The target was a NodB homology domain-containing protein from Bacillaceae.

Target sequence: MRTLSVLTLLIIQLLIPSETFAKTAYLSFDDGPSNITQEILDILKVQDVKATFFVTGTASPGHMYLYKDIVKNGHALGLHSYSHNYSKIYRSKDTFFKDITQLEEFLEREVGVSPKILRFPGGSNNYVAKQYAGTDLMDQLKTEVIKRGYKYYDWNCDANDGLNPPIPEKKLLKLIMQGVGEKENLYILLHDFNGNTTIVDGLPEIIRRLKHKGYTFKIMDESTPTFEF

Starting nanobody, numbered sequentially along the chain: QVQLVESGGGSVQPGGSLRLSCVVSGYTSSIKRMGWFRQVPGKGLEWVSGILPLVDFAYYADSVKGRFTISQDNAKNTVYLQMNSLKPEDTAMYYCAAAEKSYGGYFYADYWGKGTQVTVSS

In silico complex, binder last:
């Protein structure tokens, strides 16, 4: 009787879900869509995972359909930059928002969406804006994007898949798993720019390892907690 | 607390070689990236080369690829830049840099050395 009562209480406590034990991975891909984006979508479909794509407006004509396919597959679109041209966008507040507005108008016209999530080219603490416009520009941009109703997202886990020469898969995996640690919420930076076969090759194993560590995969949207530098 | 001390700069003729060293001290276990930047007077900083110490992976700016080699010696807490086939346009102050965080493809240094001068002239 006493042992049964203690076991019953322990079973009840173990069956109560706690959000403090939930692990969430937010996969995100910057700089696409491109010639590898379809392969990434295929991998995500096979693995039953949703992700977020922070897109540019400069996809080649043969890849324009991918903007719609991202959404049709249940992934999120976010704003990265129309041009992804640092020297153009990071000259002033006006030049940055002209570029973002161009991307918004493009996505509304071509896809019928108006994303409210954004990732700054180079991150919210990028050094390039400092070189072009001094130290105050990024503080102004961060304040103004929030004022305009956007959320911006940096990352706490980096694939290092944007390097040249490409990093070998074994080294990429070691770096990712170092970055994962015991984080409850992973904001993972990846890239789908043209020719990034490194991430195509590595993505299945990244997803498998994160699932094994108990992560569920979610898109970023306006309700998603931000991660900011 | 992390300190970076460069050495190995100097004057050399075009086509020559130099090897820069950067000795790292302090709480080095948190460093995710090491690298080299350079600056010509009156111009901005130019990234030259980086290394990911955990995986011993080197990467380079296009302007130096094939001529420069970054490497490390963990036993000595030292990063090297071997500069071969030097050109007059390689003349600059060279800075060692370190980062505690991984910033994607971008190298945003948390720590800087004071620099070592490299001069390539006839």
């Amino acid at each position: 009787m006493r042992t049964l009562s203690v076991l019953t209480l322990l079973i009840i406590q173990l069956l109560i879900p706690s959000e403090t034990f939930a692990k969430t991975a937010y996969l995100s891909f910057d700089d696409g869509p491109s010639n590898i984006t379809q392969e990434i979508l295929d991998i995500l479909k096979v693995q039953d995972v949703k992700a977020t794509f922070f897109v540019t407006g400069t996809a080649s004509p043969g890849h324009m359909y991918l903007y719609k396919d991202i959404v049709k597959n249940g992934h999120a679109l976010g704003l990265h930059s129309y041009s992804h041209n640092y020297s153009k966008i990071y000259r002033s507040k006006d030049t940055f928002f002209k570029d973002i507005t161009q991307l918004e108008e493009f996505l509304e016209r071509e896809v019928g969406v108006s994303p409210k999530i954004l990732r700054f080219p180079g991150g919210s603490n990028n050094y390039v804006a400092k070189q072009y416009a001094g130290t105050d520009l990024m503080d102004q941009l961060k304040t103004e994007v929030i004022k305009r109703g956007y959320k911006y997202y940096d990352w706490n886990c980096d694939a290092n898949d944007g390097l040249n020469p490409p990093i070998p898969e074994k080294k990429l995996l070691k770096l990712i798993m170092q970055g994962v640690g015991e984080k409850e919420n992973l904001y993972i930076l990846l890239h789908d720019f043209n020719g990034n076969t490194t991430i195509v090759d590595g993505l299945p194993e990244i997803i498998r390892r994160l699932k094994h560590k108990g992560y569920t995969f979610k898109i970023m949207d306006e309700s998603t907690p931000t991660f900011e530098f | 607390q992390v300190q970076l001390v460069e050495s190995g700069g100097g004057s050399v003729q075009p086509g020559g070689s130099l090897r820069l060293s950067c000795v790292v001290s302090g709480y080095t276990s948190s460093i995710k990236r090491m690298g080299w930047f350079r600056q010509v007077p009156g111009k901005g900083l130019e990234w030259v080369s980086g290394i990911l110490p955990l995986v011993d992976f080197a990467y380079y700016a296009d302007s130096v690829k094939g001529r420069f080699t970054i490497s490390q010696d963990n036993a000595k807490n030292t990063v090297y830049l071997q500069m071969n086939s030097l050109k007059p346009e390689d003349t600059a102050m060279y800075y060692c840099a370190a980062a505690e965080k991984s910033y994607g493809g971008y190298f945003y240094a948390d720590y800087w050395g004071k620099g070592t001068q490299v001069t390539v002239s006839s």

Every structure here was computed, and every binding outcome was inferred from those structures rather than measured.

The first variant carried F57V in the binder's CDR2, and the predicted direction of binding was steeply downward. F57 had rested against target L163, P165, P166, I167, P168 and K171, whereas the valine variant could not be placed on the target with confidence. Proline-rich loops offer good surfaces for an aromatic ring, and valine was probably too short to cover this one. The starting design remained the incumbent.

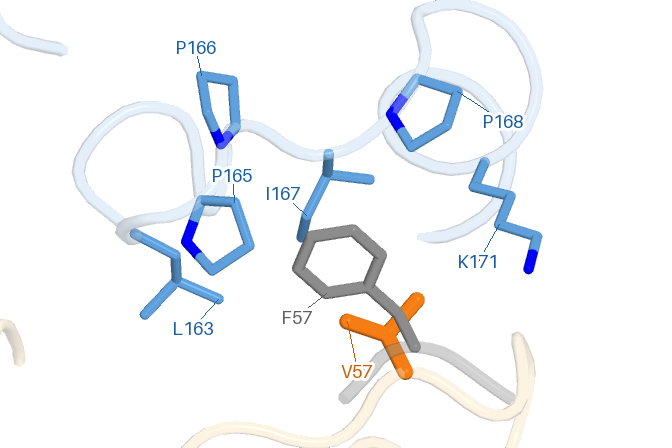
F57V is shown with the old side chain in gray, the new one in orange, and target L163, P165 through P168 and K171 in blue. Each close-up shows one of several predicted models, with close polar atoms joined by dashes; the discussion ignores those that don't recur across predictions.

Given K32R in CDR1, the binder was predicted to bind the target about as well as before. Lysine and arginine both lay against target Q178, consistent with one long, positive side chain standing in for another. Hydrogen bonds from binder D56 to target K171 and from binder Y108 to target G122 disappeared at little apparent cost. The edit was not kept.

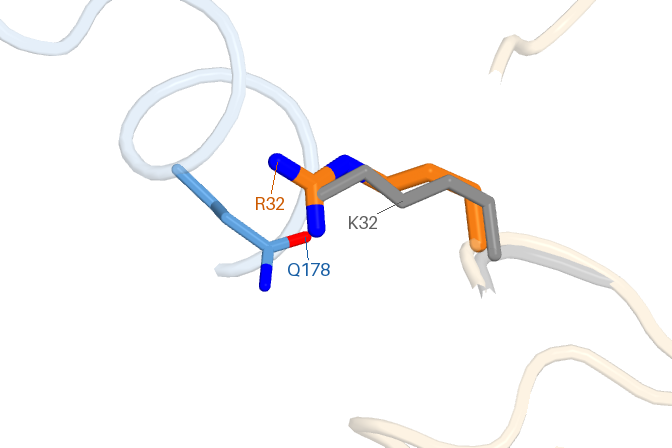
K32R is shown beside target Q178.

When the binder underwent R33T in CDR1 and G104L in CDR3, its complex was expected to form far less readily. R33 had made a salt bridge with target D158 and a hydrogen bond to target N160, while the backbone of G104 had also bonded to D158. No reliable arrangement emerged for the variant, and it was discarded. Losing the positive charge or crowding the backbone with leucine could each have disturbed this polar patch, but neither edit was tested alone.

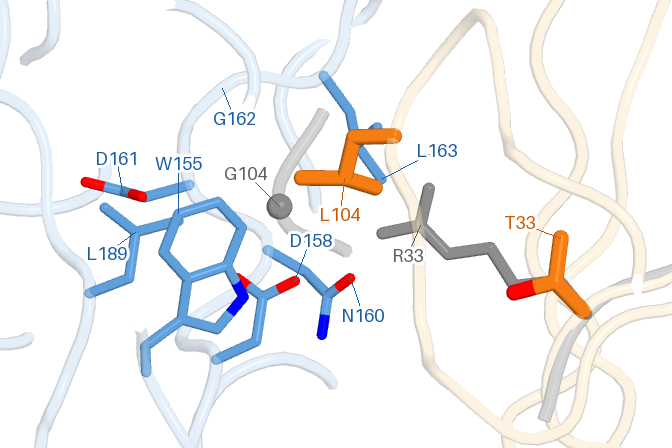
R33T and G104L are overlaid on the incumbent's pose, near target residues including W155, D158 and N160.

For G104R, the model expected binding to fall. Arginine preserved the backbone hydrogen bond to target D158, added a salt bridge with target D31, and both touched and hydrogen-bonded to target H191. Binder Y103 also gained contact with target W155. However, binder S102 lost its hydrogen bond and packing with D158. That loss, perhaps with the cost of stripping water from a charged group, may have outweighed the gains. The incumbent stood.

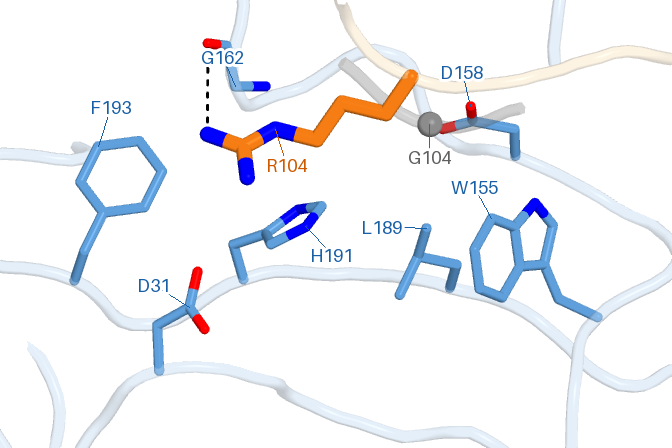
G104R is shown among target residues including D31, W155, D158 and H191.

With Y106N in CDR3, predicted binding moved in no clear direction. The tyrosine had hydrogen-bonded to target Y86 and leaned on both Y86 and G122, which the smaller asparagine only grazed. Binder Y108 also lost its bond to the backbone of target G122. These contacts apparently contributed little in this design, and the incumbent kept Y106.

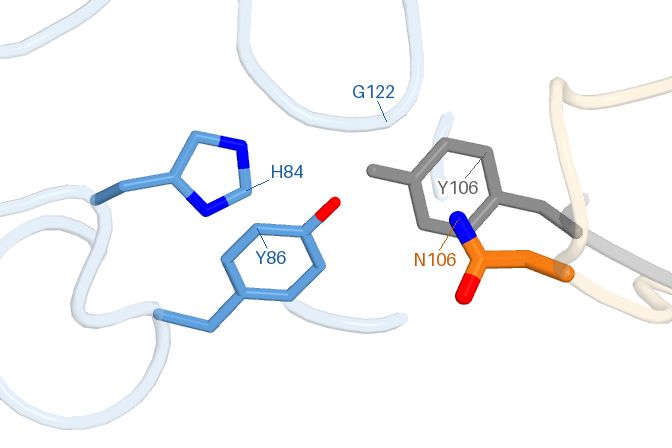
Y106N is shown with target H84, Y86 and G122.

Given Y59D in CDR2, the binder was predicted to bind much worse. Y59 had packed against target L163, and with aspartate there the model found no convincing complex. A short, charged side chain is a poor partner for leucine, so the edit probably removed useful nonpolar cover. It was rejected.

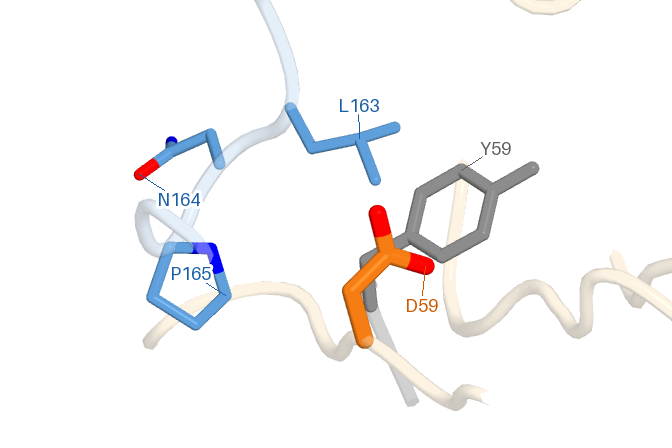
Y59D is shown with target L163, N164 and P165.

After G105A in CDR3, the complex was expected to form about as readily as the incumbent's. Glycine had only brushed target L163, and alanine made no consistent contact. The backbone bond from binder D56 to target K171 was lost, again with little effect. An extra methyl group seemed to be tolerated without offering anything, and the edit was not carried forward.

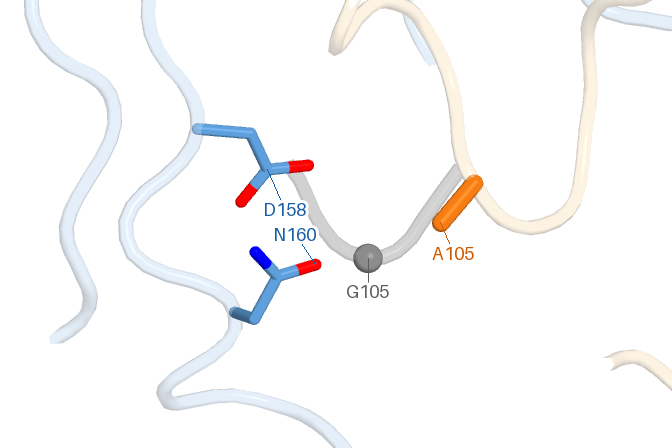
G105A is shown near target D158 and N160, with the incumbent overlaid on the variant's pose.

For V55S in CDR2, the model expected binding to fall sharply. V55 had nestled against K171, K174 and L175 on a target helix, with its backbone hydrogen-bonded to K171. The serine variant had no dependable placement. Serine could in principle make the same backbone bond, so the likelier cause was lost nonpolar packing against the leucine and the hydrocarbon stems of the lysines. The incumbent retained V55.

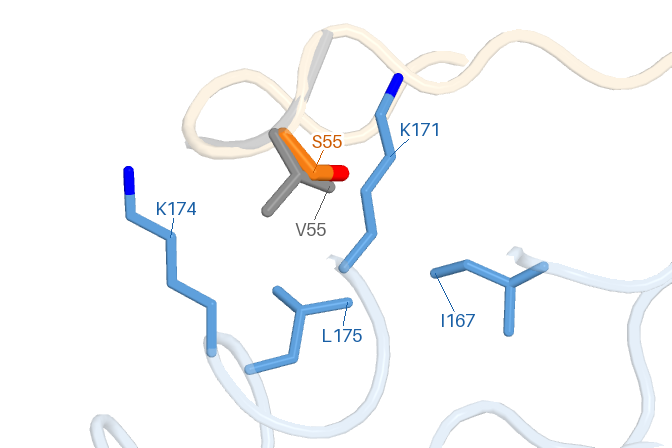
V55S is overlaid on the incumbent's pose beside target I167, K171, K174 and L175.

Another variant combined F57T in CDR2 with Y108R in CDR3, and the predicted direction was strongly downward. F57 had covered the target's proline-rich loop, while Y108 had lain against target N126 and Y127 and bonded to the backbone of G122. The variant's position was too uncertain to assign new contacts, and it was dropped. Threonine resembles valine in shape, so the result echoed F57V, although the share due to Y108R could not be separated.

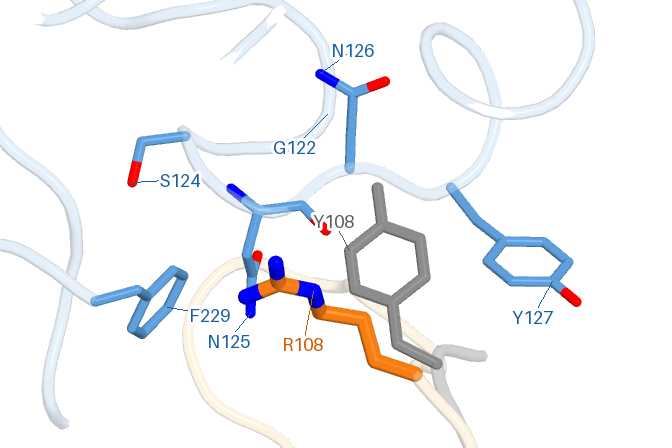
Y108R is overlaid on the incumbent's pose near target residues including G122, N126 and Y127.

Given L52I in CDR2, the binder was predicted to bind the target better. Leucine had touched target N160, whereas isoleucine reached target L175, and binder Y103 gained packing against target W155. Isoleucine branches closer to the backbone, and that change of shape may have improved the fit against the nonpolar side of the helix. This variant became the incumbent.

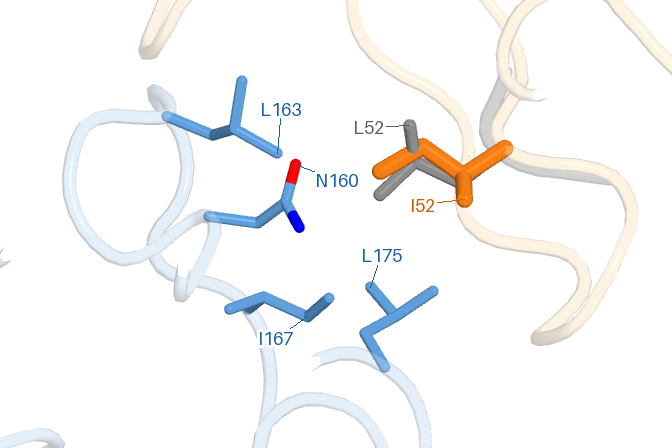
L52I is shown with target N160, L163, I167 and L175.

When that incumbent underwent F57Y and A58G in CDR2, its complex was expected to form more readily. Like phenylalanine, Y57 lay against target L163, P165, I167 and P168, but it also contacted K171 and hydrogen-bonded to the backbone of P165, P166 and I167. Binder position 58 only skimmed P165 before and after. In the binder's framework, Y60 gained a backbone-to-backbone hydrogen bond with target N164, and D62 also bonded to N164, while binder A109 lost its backbone bond to target Y127.

The tyrosine hydroxyl plausibly satisfied exposed backbone groups while the ring preserved the packing, and glycine may have let the adjoining strand settle closer. Neither edit was isolated, so the credit belonged to the pair. Both joined L52I in the incumbent.

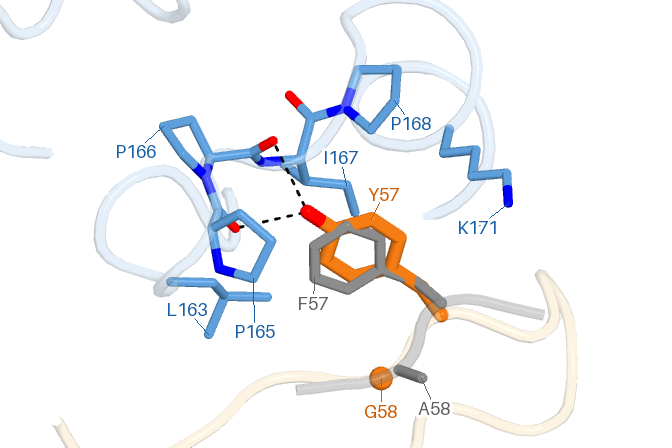
F57Y and A58G are shown with target L163, P165 through P168 and K171.

For Y108G in CDR3, the model expected binding to rise. In this incumbent, Y108 made only glancing contact with target N125, and glycine likewise just grazed N125 and Y127. The larger change was next door, where binder F107 came to rest against target Y86, G122 and N126, although binder Y103 lost its packing with target W155. Removing a bulky side chain and freeing the backbone probably allowed the neighbouring ring to seat itself. The edit was carried forward.

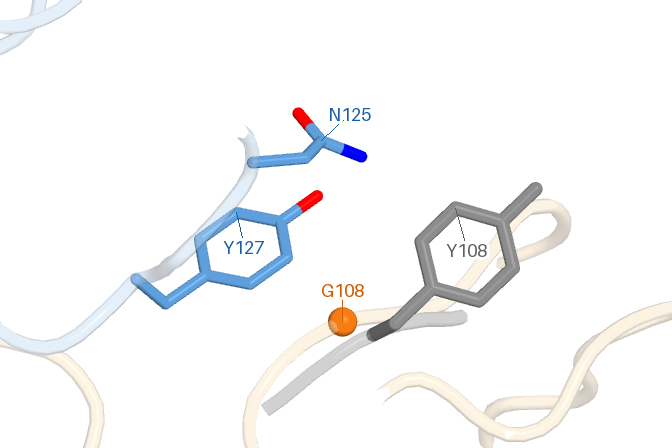
Y108G is shown beside target N125 and Y127.

With G105R in CDR3, predicted binding moved downward. Glycine had scarcely met target D158, whereas arginine formed a salt bridge with target D31 and pressed against G162, H191 and F193. Binder D56 gained a backbone bond to target K171, and binder Y106 gained packing with target Y86, but binder F107 lost its hold on target Y86, G122 and N126. As with G104R, reaching D31 seemed to cost more valuable contacts elsewhere in the loop. The incumbent was unchanged.

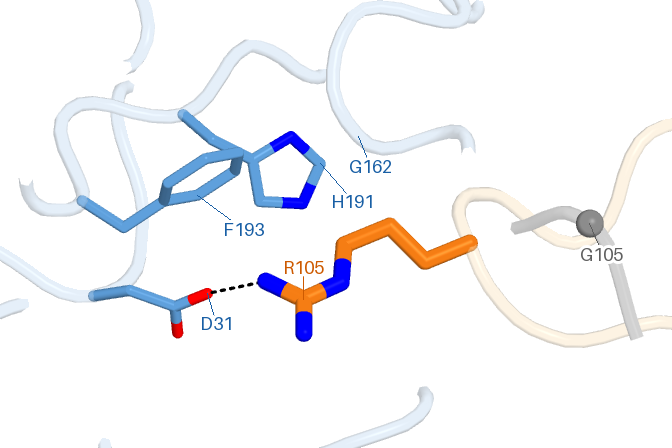
G105R is shown with target D31, G162, H191 and F193.

Given P53L in CDR2 and K101R in CDR3, the binder was predicted to bind worse. Position 53 made no lasting target contact in either form. K101 had lightly touched target F229, and arginine brushed both F229 and N125. Binder Y103 gained packing with target W155, N156 and F227, but binder S102 lost its backbone bond to W155 and its hydrogen bond and packing with target D158. Either edit might have shifted the loops and dislodged S102, and neither was kept.

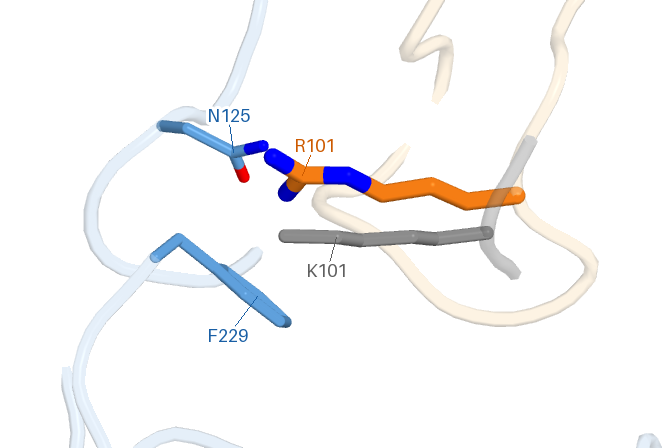
K101R is shown beside target N125 and F229.

The best design overall carried L52I, F57Y, A58G and Y108G. Its interface was modelled with confidence, and it was predicted to bind far better than the starting nanobody.

Final sequence: QVQLVESGGGSVQPGGSLRLSCVVSGYTSSIKRMGWFRQVPGKGLEWVSGIIPLVDYGYYADSVKGRFTISQDNAKNTVYLQMNSLKPEDTAMYYCAAAEKSYGGYFGADYWGKGTQVTVSS

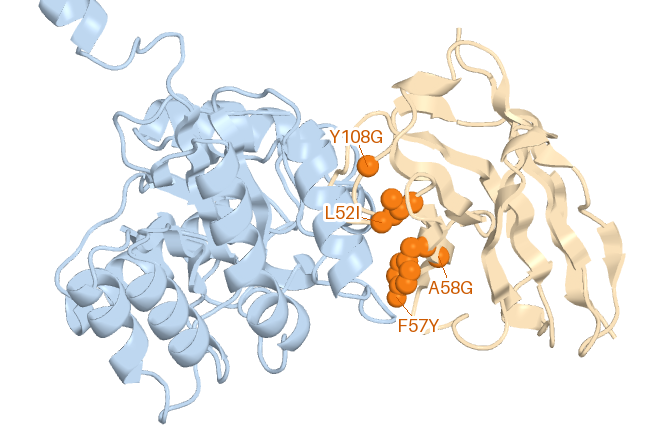
The whole final complex is shown with the target in pale blue, the binder in pale orange, and side chains that differ from the start as orange spheres.

Against this target, the predictions favored a CDR2 with nonpolar side chains at I52, L54 and V55, facing the target helix around L175. They also favored aromatic rings at binder positions 57 and 59 along the target loop from L163 to P168. Tyrosine at 57, paired with glycine at 58, added hydrogen bonds to that loop, with binder Y60, D62 and K65 engaging target N164. In the polar patch, the favored design kept binder R33 bonded to target N160 and binder S102 bonded to target W155 and D158. Glycine at binder position 108 suited a pose with F107 against target Y86, G122, N126 and V128.

The predictions disfavored small or charged replacements for the rings at binder positions 57 and 59, serine at 55, and arginine at 104 or 105. New salt bridges and extra packing did not compensate in variants where binder S102 or F107 lost contacts with the target.